Engineer: The target is a DUF2288 domain-containing protein.

Target sequence: MSSPQSPEEIKAKLNLETSRIHWHELQTYYARGQVVRVAPELDLLNVAAQLAADNKAQFEHWMSGGQVGEVAPDLARAWYDRNAELWAVVIAPWVLVQDRSGERLH

Starting binder: SNFKELDEIIAKAFGADAGMPIYEKLEEALDKAEDMSIDEVGKKLKKIIEDNRTPEISERTIERFFYYVEVQLKEIEERRKRLAQ

The predicted pose of the binder on its target:
Amino acid sequence: MSSPQSPEEIKAKLNLETSRIHWHELQTYYARGQVVRVAPELDLLNVAAQLAADNKAQFEHWMSGGQVGEVAPDLARAWYDRNAELWAVVIAPWVLVQDRSGERLH
Amino acid sequence: SNFKELDEIIAKAFGADAGMPIYEKLEEALDKAEDMSIDEVGKKLKKIIEDNRTPEISERTIERFFYYVEVQLKEIEERRKRLAQ
């Protein structure tokens, strides 16, 4: 008999569900206003965990700094044109996405 | 039809009580769109949305829907080009 999901189990599931996805696959989510942009300097999994915890103060801080927010239509068009590959995590009904194309290791 | 994805999003974005008048006008426009060019369809849908805005529908929702119409019509146009090869 499995135990109820704990916060730690939820985070582990989110980590396993983090994936690379292409922007063209997210069009319906974006149209419904369900896509959350996460700046590349933030830890995507931590942002997802704070959203799941309903940490409004933390989100307000990130949003005021421009680190978390909606995908502006001009950015969405740019991502569409190149079919951007993004890291994505689902916190229903939200899909958090992060463009990490600028990060490279030698 | 070629507009099935638009039908589904129109229903989800505008099918609630506050959005129903715009939903009905968009669906009517799509029913008549089979003989129109893709550019004409895009202009007509955007005009309907612009003409039927209400305060209950946020500016961001409108902008996202304009984006979605644009990209879906591009997908339809690309499909038509492939079938014409």
């Amino acid at each position: 008999m499995s135990s109820p999901q704990s916060p730690e189990e939820i985070k582990a599931k989110l980590n396993l569900e983090t994936s690379r996805i292409h922007w063209h696959e997210l069009q319906t989510y974006y149209a419904r206003g369900q896509v959350v942009r996460v700046a590349p300097e933030l830890d995507l999994l931590n942002v997802a965990a704070q959203l799941a915890a309903d940490n409004k103060a933390q989100f307000e801080h990130w949003m005021s700094g421009g680190q978390v927010g909606e995908v502006a239509p001009d950015l969405a068009r740019a991502w569409y044109d190149r079919n951007a590959e993004l890291w994505a995590v689902v916190i229903a009904p939200w899909v958090l996405v992060q463009d990490r194309s600028g990060e490279r290791l030698h | 039809s070629n507009f099935k994805e638009l039908d589904e999003i129109i229903a989800k974005a505008f099918g609630a009580d506050a959005g129903m008048p715009i939903y009905e006008k968009l669906e009517e426009a799509l029913d008549k769109a089979e003989d129109m060019s893709i550019d004409e369809v895009g202009k007509k849908l955007k005009k309907i949305i612009e003409d039927n805005r209400t305060p209950e529908i946020s500016e961001r929702t409108i902008e996202r829907f304009f984006y979605y119409v644009e990209v879906q019509l591009k997908e339809i146009e690309e499909r038509r080009k492939r079938l014409a090869q």

Analyst: Every structure and binding outcome here is a prediction, not a measurement.

Engineer: How do the binder edits I9V and Y68Q affect the thermodynamic favourability of binding?

Analyst: It is predicted to go down. In the starting binder, I9 in helix 1 rests against target T28 and A31, and Y68 in helix 4 against target Q27 and A31. The variant has no reliable placement. Smaller side chains may cover this patch poorly, but the two effects can't be separated.

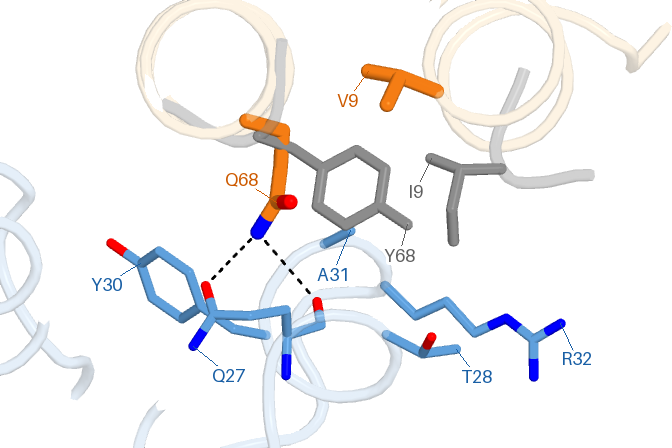
I9V and Y68Q near target Q27, T28 and A31, with old side chains gray, new ones orange and target residues blue. Dashes in these pictures mark polar contacts in a single prediction; the text follows the consensus of the predictions, so the two can differ.

Engineer: I need a binder at least as good as the start. Does Y67G with V71D clear that bar?

Analyst: No, its predicted binding falls far short. Binder Y67 hydrogen-bonds to target W23 and Q27 and nestles against Y30, A76, R77 and Y80, while binder V71 also touches Y80. Removing the ring and adding a nearby charge probably dismantles this helix 4 patch, and no convincing pose emerges.

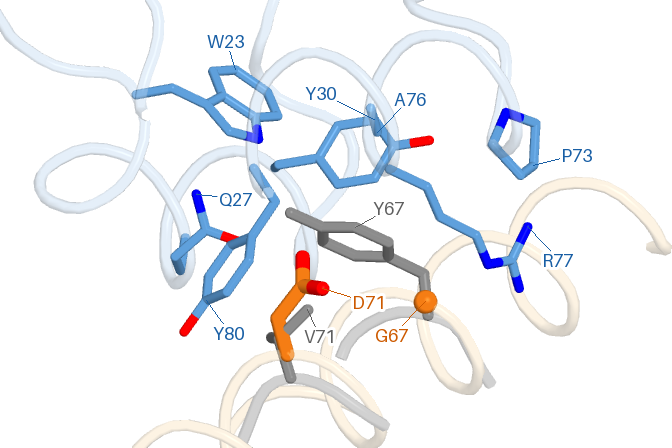
Y67G and V71D laid onto the earlier pose, near target W23, Q27, Y30 and Y80.

Engineer: Is F66M with E75R enhancing, neutral or detrimental for affinity?

Analyst: Enhancing, by prediction, so this becomes the current lead. Both sit in helix 4, where position 66 makes no lasting target contact before or after. R75 keeps the hydrogen bond to target Y80 and adds one to the backbone of target H24. This variant alone can't show which edit helps.

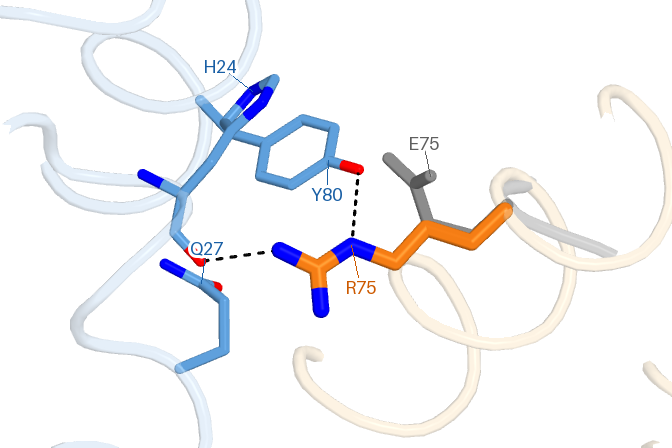
E75R near target H24, Q27 and Y80.

Engineer: Would R60Y tighten or loosen the grip on the target?

Analyst: Loosen it sharply, as modelled. R60 in helix 4 forms a salt bridge with target E70, and with tyrosine the binder can't be placed dependably. The charge pair is gone, and a rigid, bulky ring may fit too poorly to compensate.

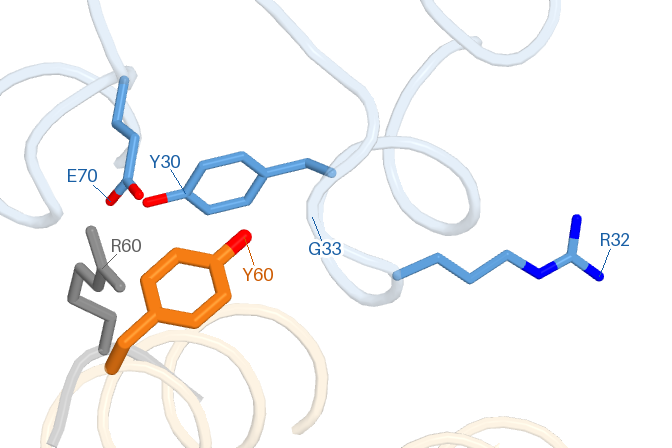
R60Y laid onto the earlier pose, near target Y30, G33 and E70.

Engineer: What do binder edits E63A and E70R do to the favourability of binding?

Analyst: It drops steeply in the prediction, leaving the pose uncertain. On helix 4, binder E63 lies against target P73, and binder E70 pairs with target R77. Alanine shortens the first side chain, and arginine would set like charges together at the second. Either could hurt.

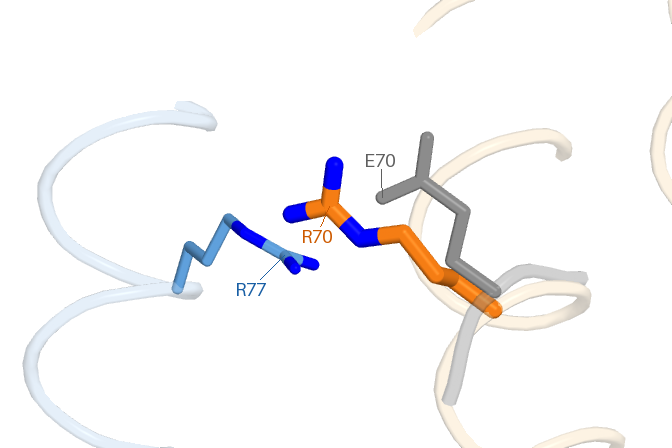
Binder E70R laid onto the earlier pose, beside target R77.

Engineer: Does binder E70I alone at least match the current lead?

Analyst: No, it is expected to bind less well. The salt bridge to target R77 disappears, and isoleucine finds no stable contact instead. That suggests the negative charge is useful here.

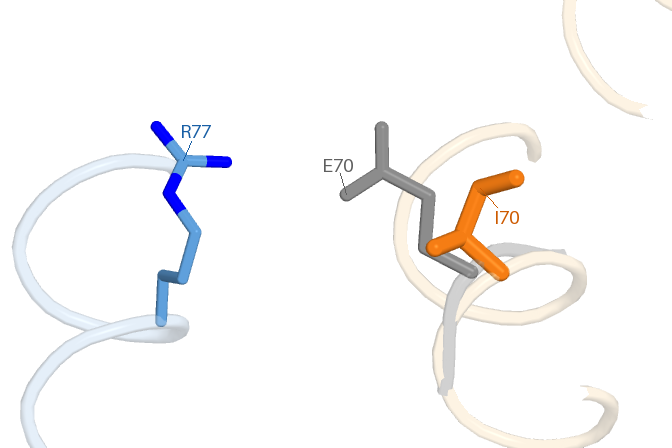
Binder E70I beside target R77.

Engineer: How would you classify the effect of K74Y on affinity?

Analyst: Detrimental, as computed. K74 in helix 4 makes a salt bridge with target D81, whereas tyrosine holds on to nothing consistently. Losing that attraction is the likely cost.

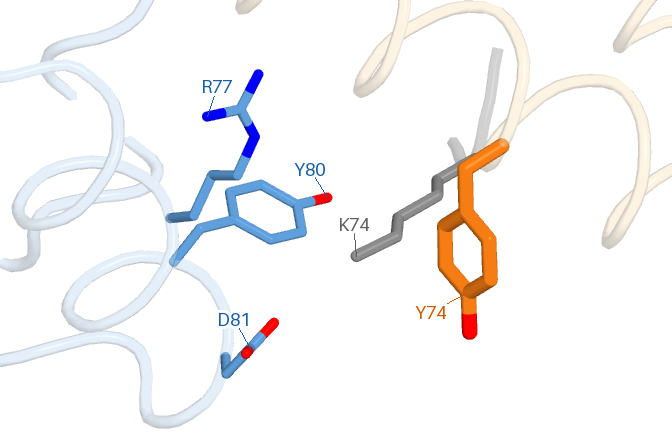
K74Y near target R77, Y80 and D81.

Engineer: Would Y68E tighten or loosen the grip?

Analyst: The predicted grip is much looser. Binder Y68 covers target Q27 and A31, and the glutamate variant has no trustworthy pose. Together with the variant containing Y68Q, this suggests that the patch prefers a broad ring to a smaller polar side chain.

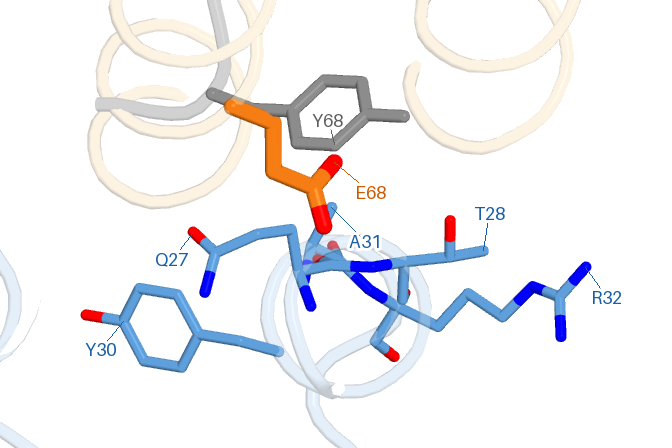
Y68E laid onto the earlier pose, near target Q27, T28 and A31.

Engineer: How does R75E affect the favourability of binding?

Analyst: It is computed to go up, making this the current lead. E75 retains the hydrogen bond to target Y80 but gives up the one to H24. Elsewhere, binder E5 gains a salt bridge to target R32, and binder I9 and K74 gain packing against target T28 and Y80, respectively. Binder R60 and E63 lose some packing. Only F66M now differs from the start, so it evidently accounts for the earlier gain, though its contacts don't explain why.

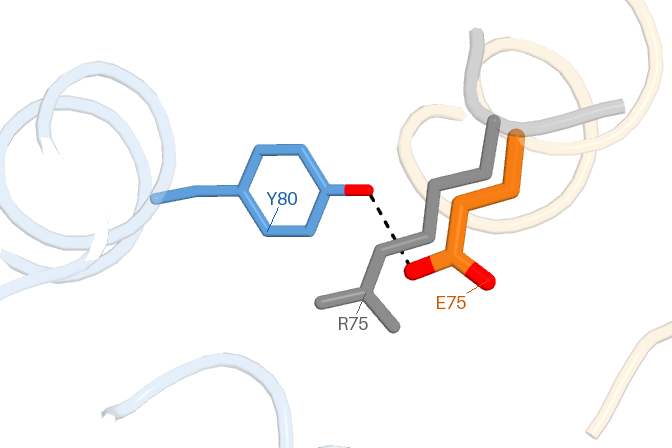
R75E beside target Y80, with the old binder laid onto the new pose.

Engineer: Does Y67F clear the bar set by the current lead?

Analyst: No, its modelled binding falls short. Phenylalanine still sits against target Y30, A76 and R77 and also touches Y80, but the hydrogen bonds to W23 and Q27 vanish, as does packing against Q27. The site appears to want the hydroxyl as well as the ring.

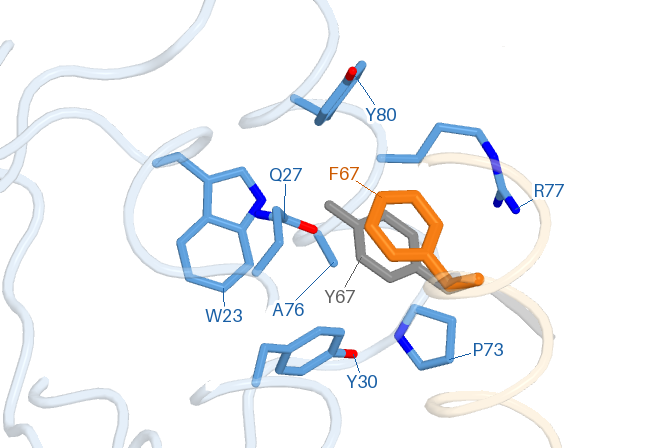
Y67F among target W23, Q27, Y30, A76, R77 and Y80.

Engineer: Is E8K with R60E enhancing, neutral or detrimental?

Analyst: Detrimental to predicted affinity. Position 8 in helix 1 loses its salt bridge to target R32. Binder E60 touches target E70 but cannot pair with it as arginine does. The binder E5 bridge and K74 packing also go. Both edits replace an opposite charge with a like one, so either could contribute.

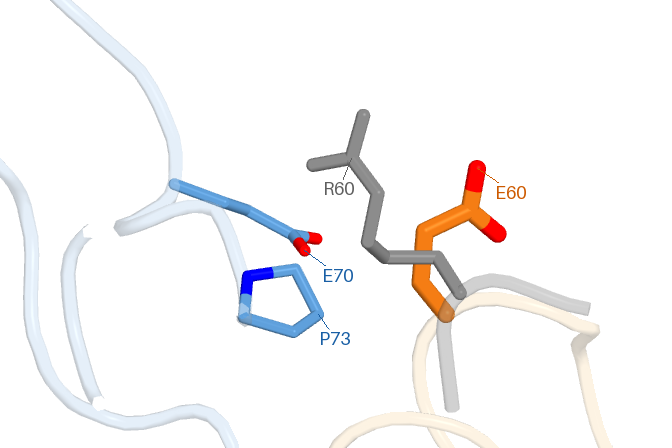
R60E near target E70 and P73.

Engineer: Would E8Q with K74R tighten or loosen the grip?

Analyst: Loosen it, according to the prediction. R74 preserves lysine's contacts with target Y80 and D81. However, binder positions 8 and 5 lose their bridges to target R32, and binder I9 leaves target A31, while binder R60 and E63 regain packing. The lost bridges are a plausible cause, though neither edit is isolated.

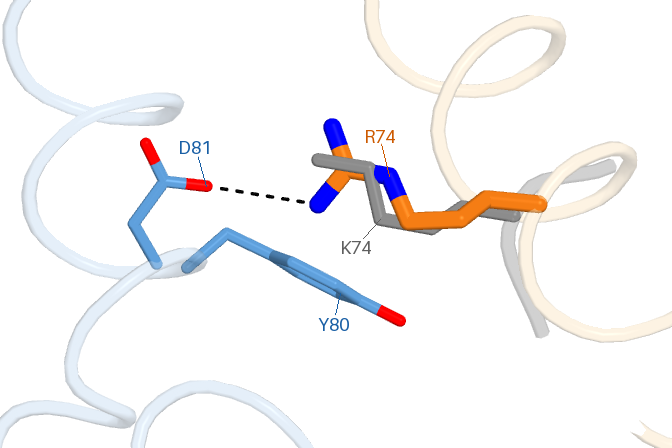
K74R near target Y80 and D81.

Engineer: How is the favourability of binding affected by K12M?

Analyst: It is predicted to fall a long way. Both side chains reach from helix 1 to lie against target R32. Binder E5 loses its bridge to R32 and binder K74 leaves target Y80, while binder E63 meets target P73. These changes don't readily explain so large a loss.

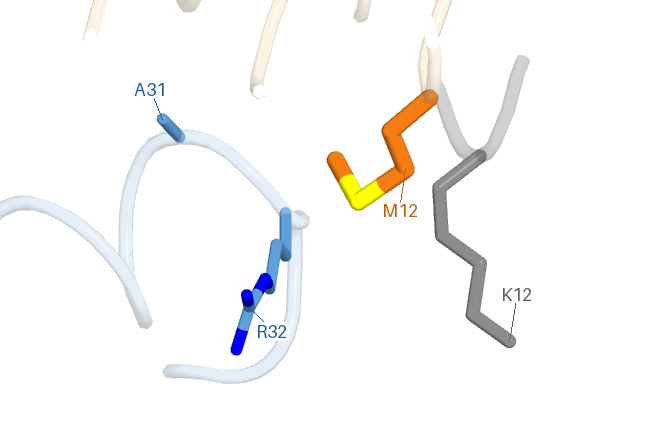
K12M near target A31 and R32, with the old binder laid onto the new pose.

Engineer: Is the R60M variant at least as good as the current lead?

Analyst: Yes, it far surpasses it in predicted binding and becomes the current lead. Methionine trades the salt bridge with target E70 for packing against E70 and P73, and the pose shifts. Binder K4 and E5 now reach target D54, with E5 making a backbone hydrogen bond and also touching target K56. Binder E5 leaves target R32, and binder I9 leaves T28 and A31. A flexible, uncharged chain may allow a fit that arginine, glutamate and rigid tyrosine do not.

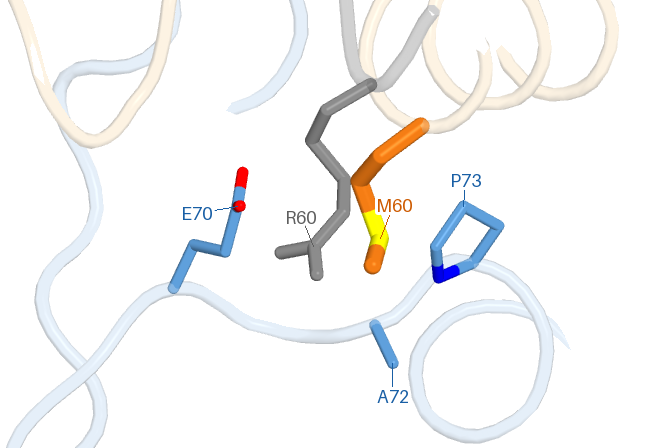
R60M near target E70, A72 and P73.

Engineer: How would you classify E8K on its own?

Analyst: Roughly neutral for computed affinity, so it isn't kept. In the shifted pose, neither side chain steadily engages the target. That doesn't establish whether E8K is harmless in the earlier pose, where binder E8 pairs with target R32.

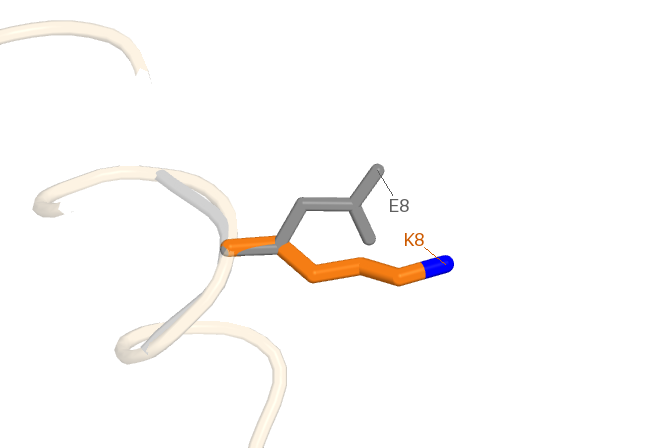
E8K, with no target residue close enough to be drawn.

Engineer: Would K4R tighten or loosen the grip?

Analyst: Likely neither: predicted binding is about the same, and the current lead stays. Either residue at this loop position touches target A52 and D54. Arginine adds a hydrogen bond to the backbone of target A92, with no evident benefit.

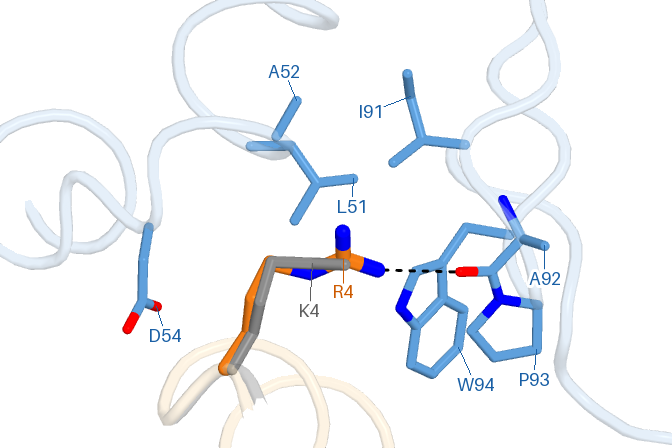
K4R near target A52, D54 and A92.

Engineer: Which design is best overall?

Analyst: The one carrying F66M and R60M, which is predicted to bind far better than the start, with a confidently modelled interface.

Its sequence: SNFKELDEIIAKAFGADAGMPIYEKLEEALDKAEDMSIDEVGKKLKKIIEDNRTPEISEMTIERFMYYVEVQLKEIEERRKRLAQ

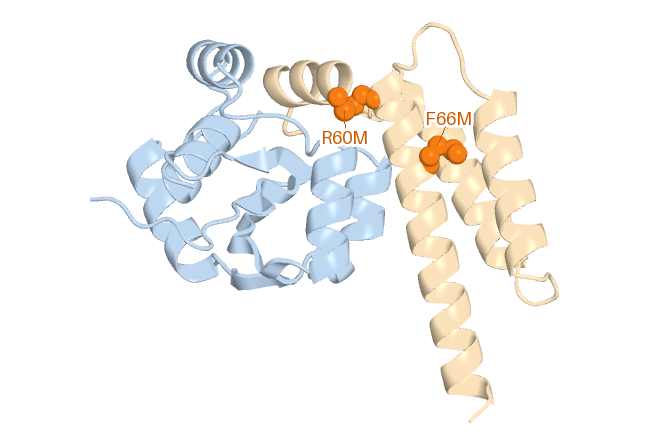
The final complex, with the target pale blue, the binder pale orange and side chains that differ from the start as orange spheres.

Engineer: What does this target want from a binder?

Analyst: On helix 4, the predictions favour tyrosine at 67, hydrogen-bonded to target W23 and Q27, tyrosine at 68 over target Q27 and A31, and an acid at 70 facing target R77. They prefer glutamate to arginine at 75, which joins binder V71 at target Y80. Methionine is favoured at 60, against target E70 and P73, and at 66, without direct contact.

In the final pose, binder R64 hydrogen-bonds to the backbone of target Y30 and A31, while hydrophobic L6, I10 and F14 on helix 1 cover target L51, F59, W94 and V36. No edit probes those binder positions.

The predictions argue against stripping the ring or hydroxyl from binder 67, smaller polar residues at 68, tyrosine at 60 and removing the acid at 70. K12M and K74Y are also disfavoured, at least in the earlier pose.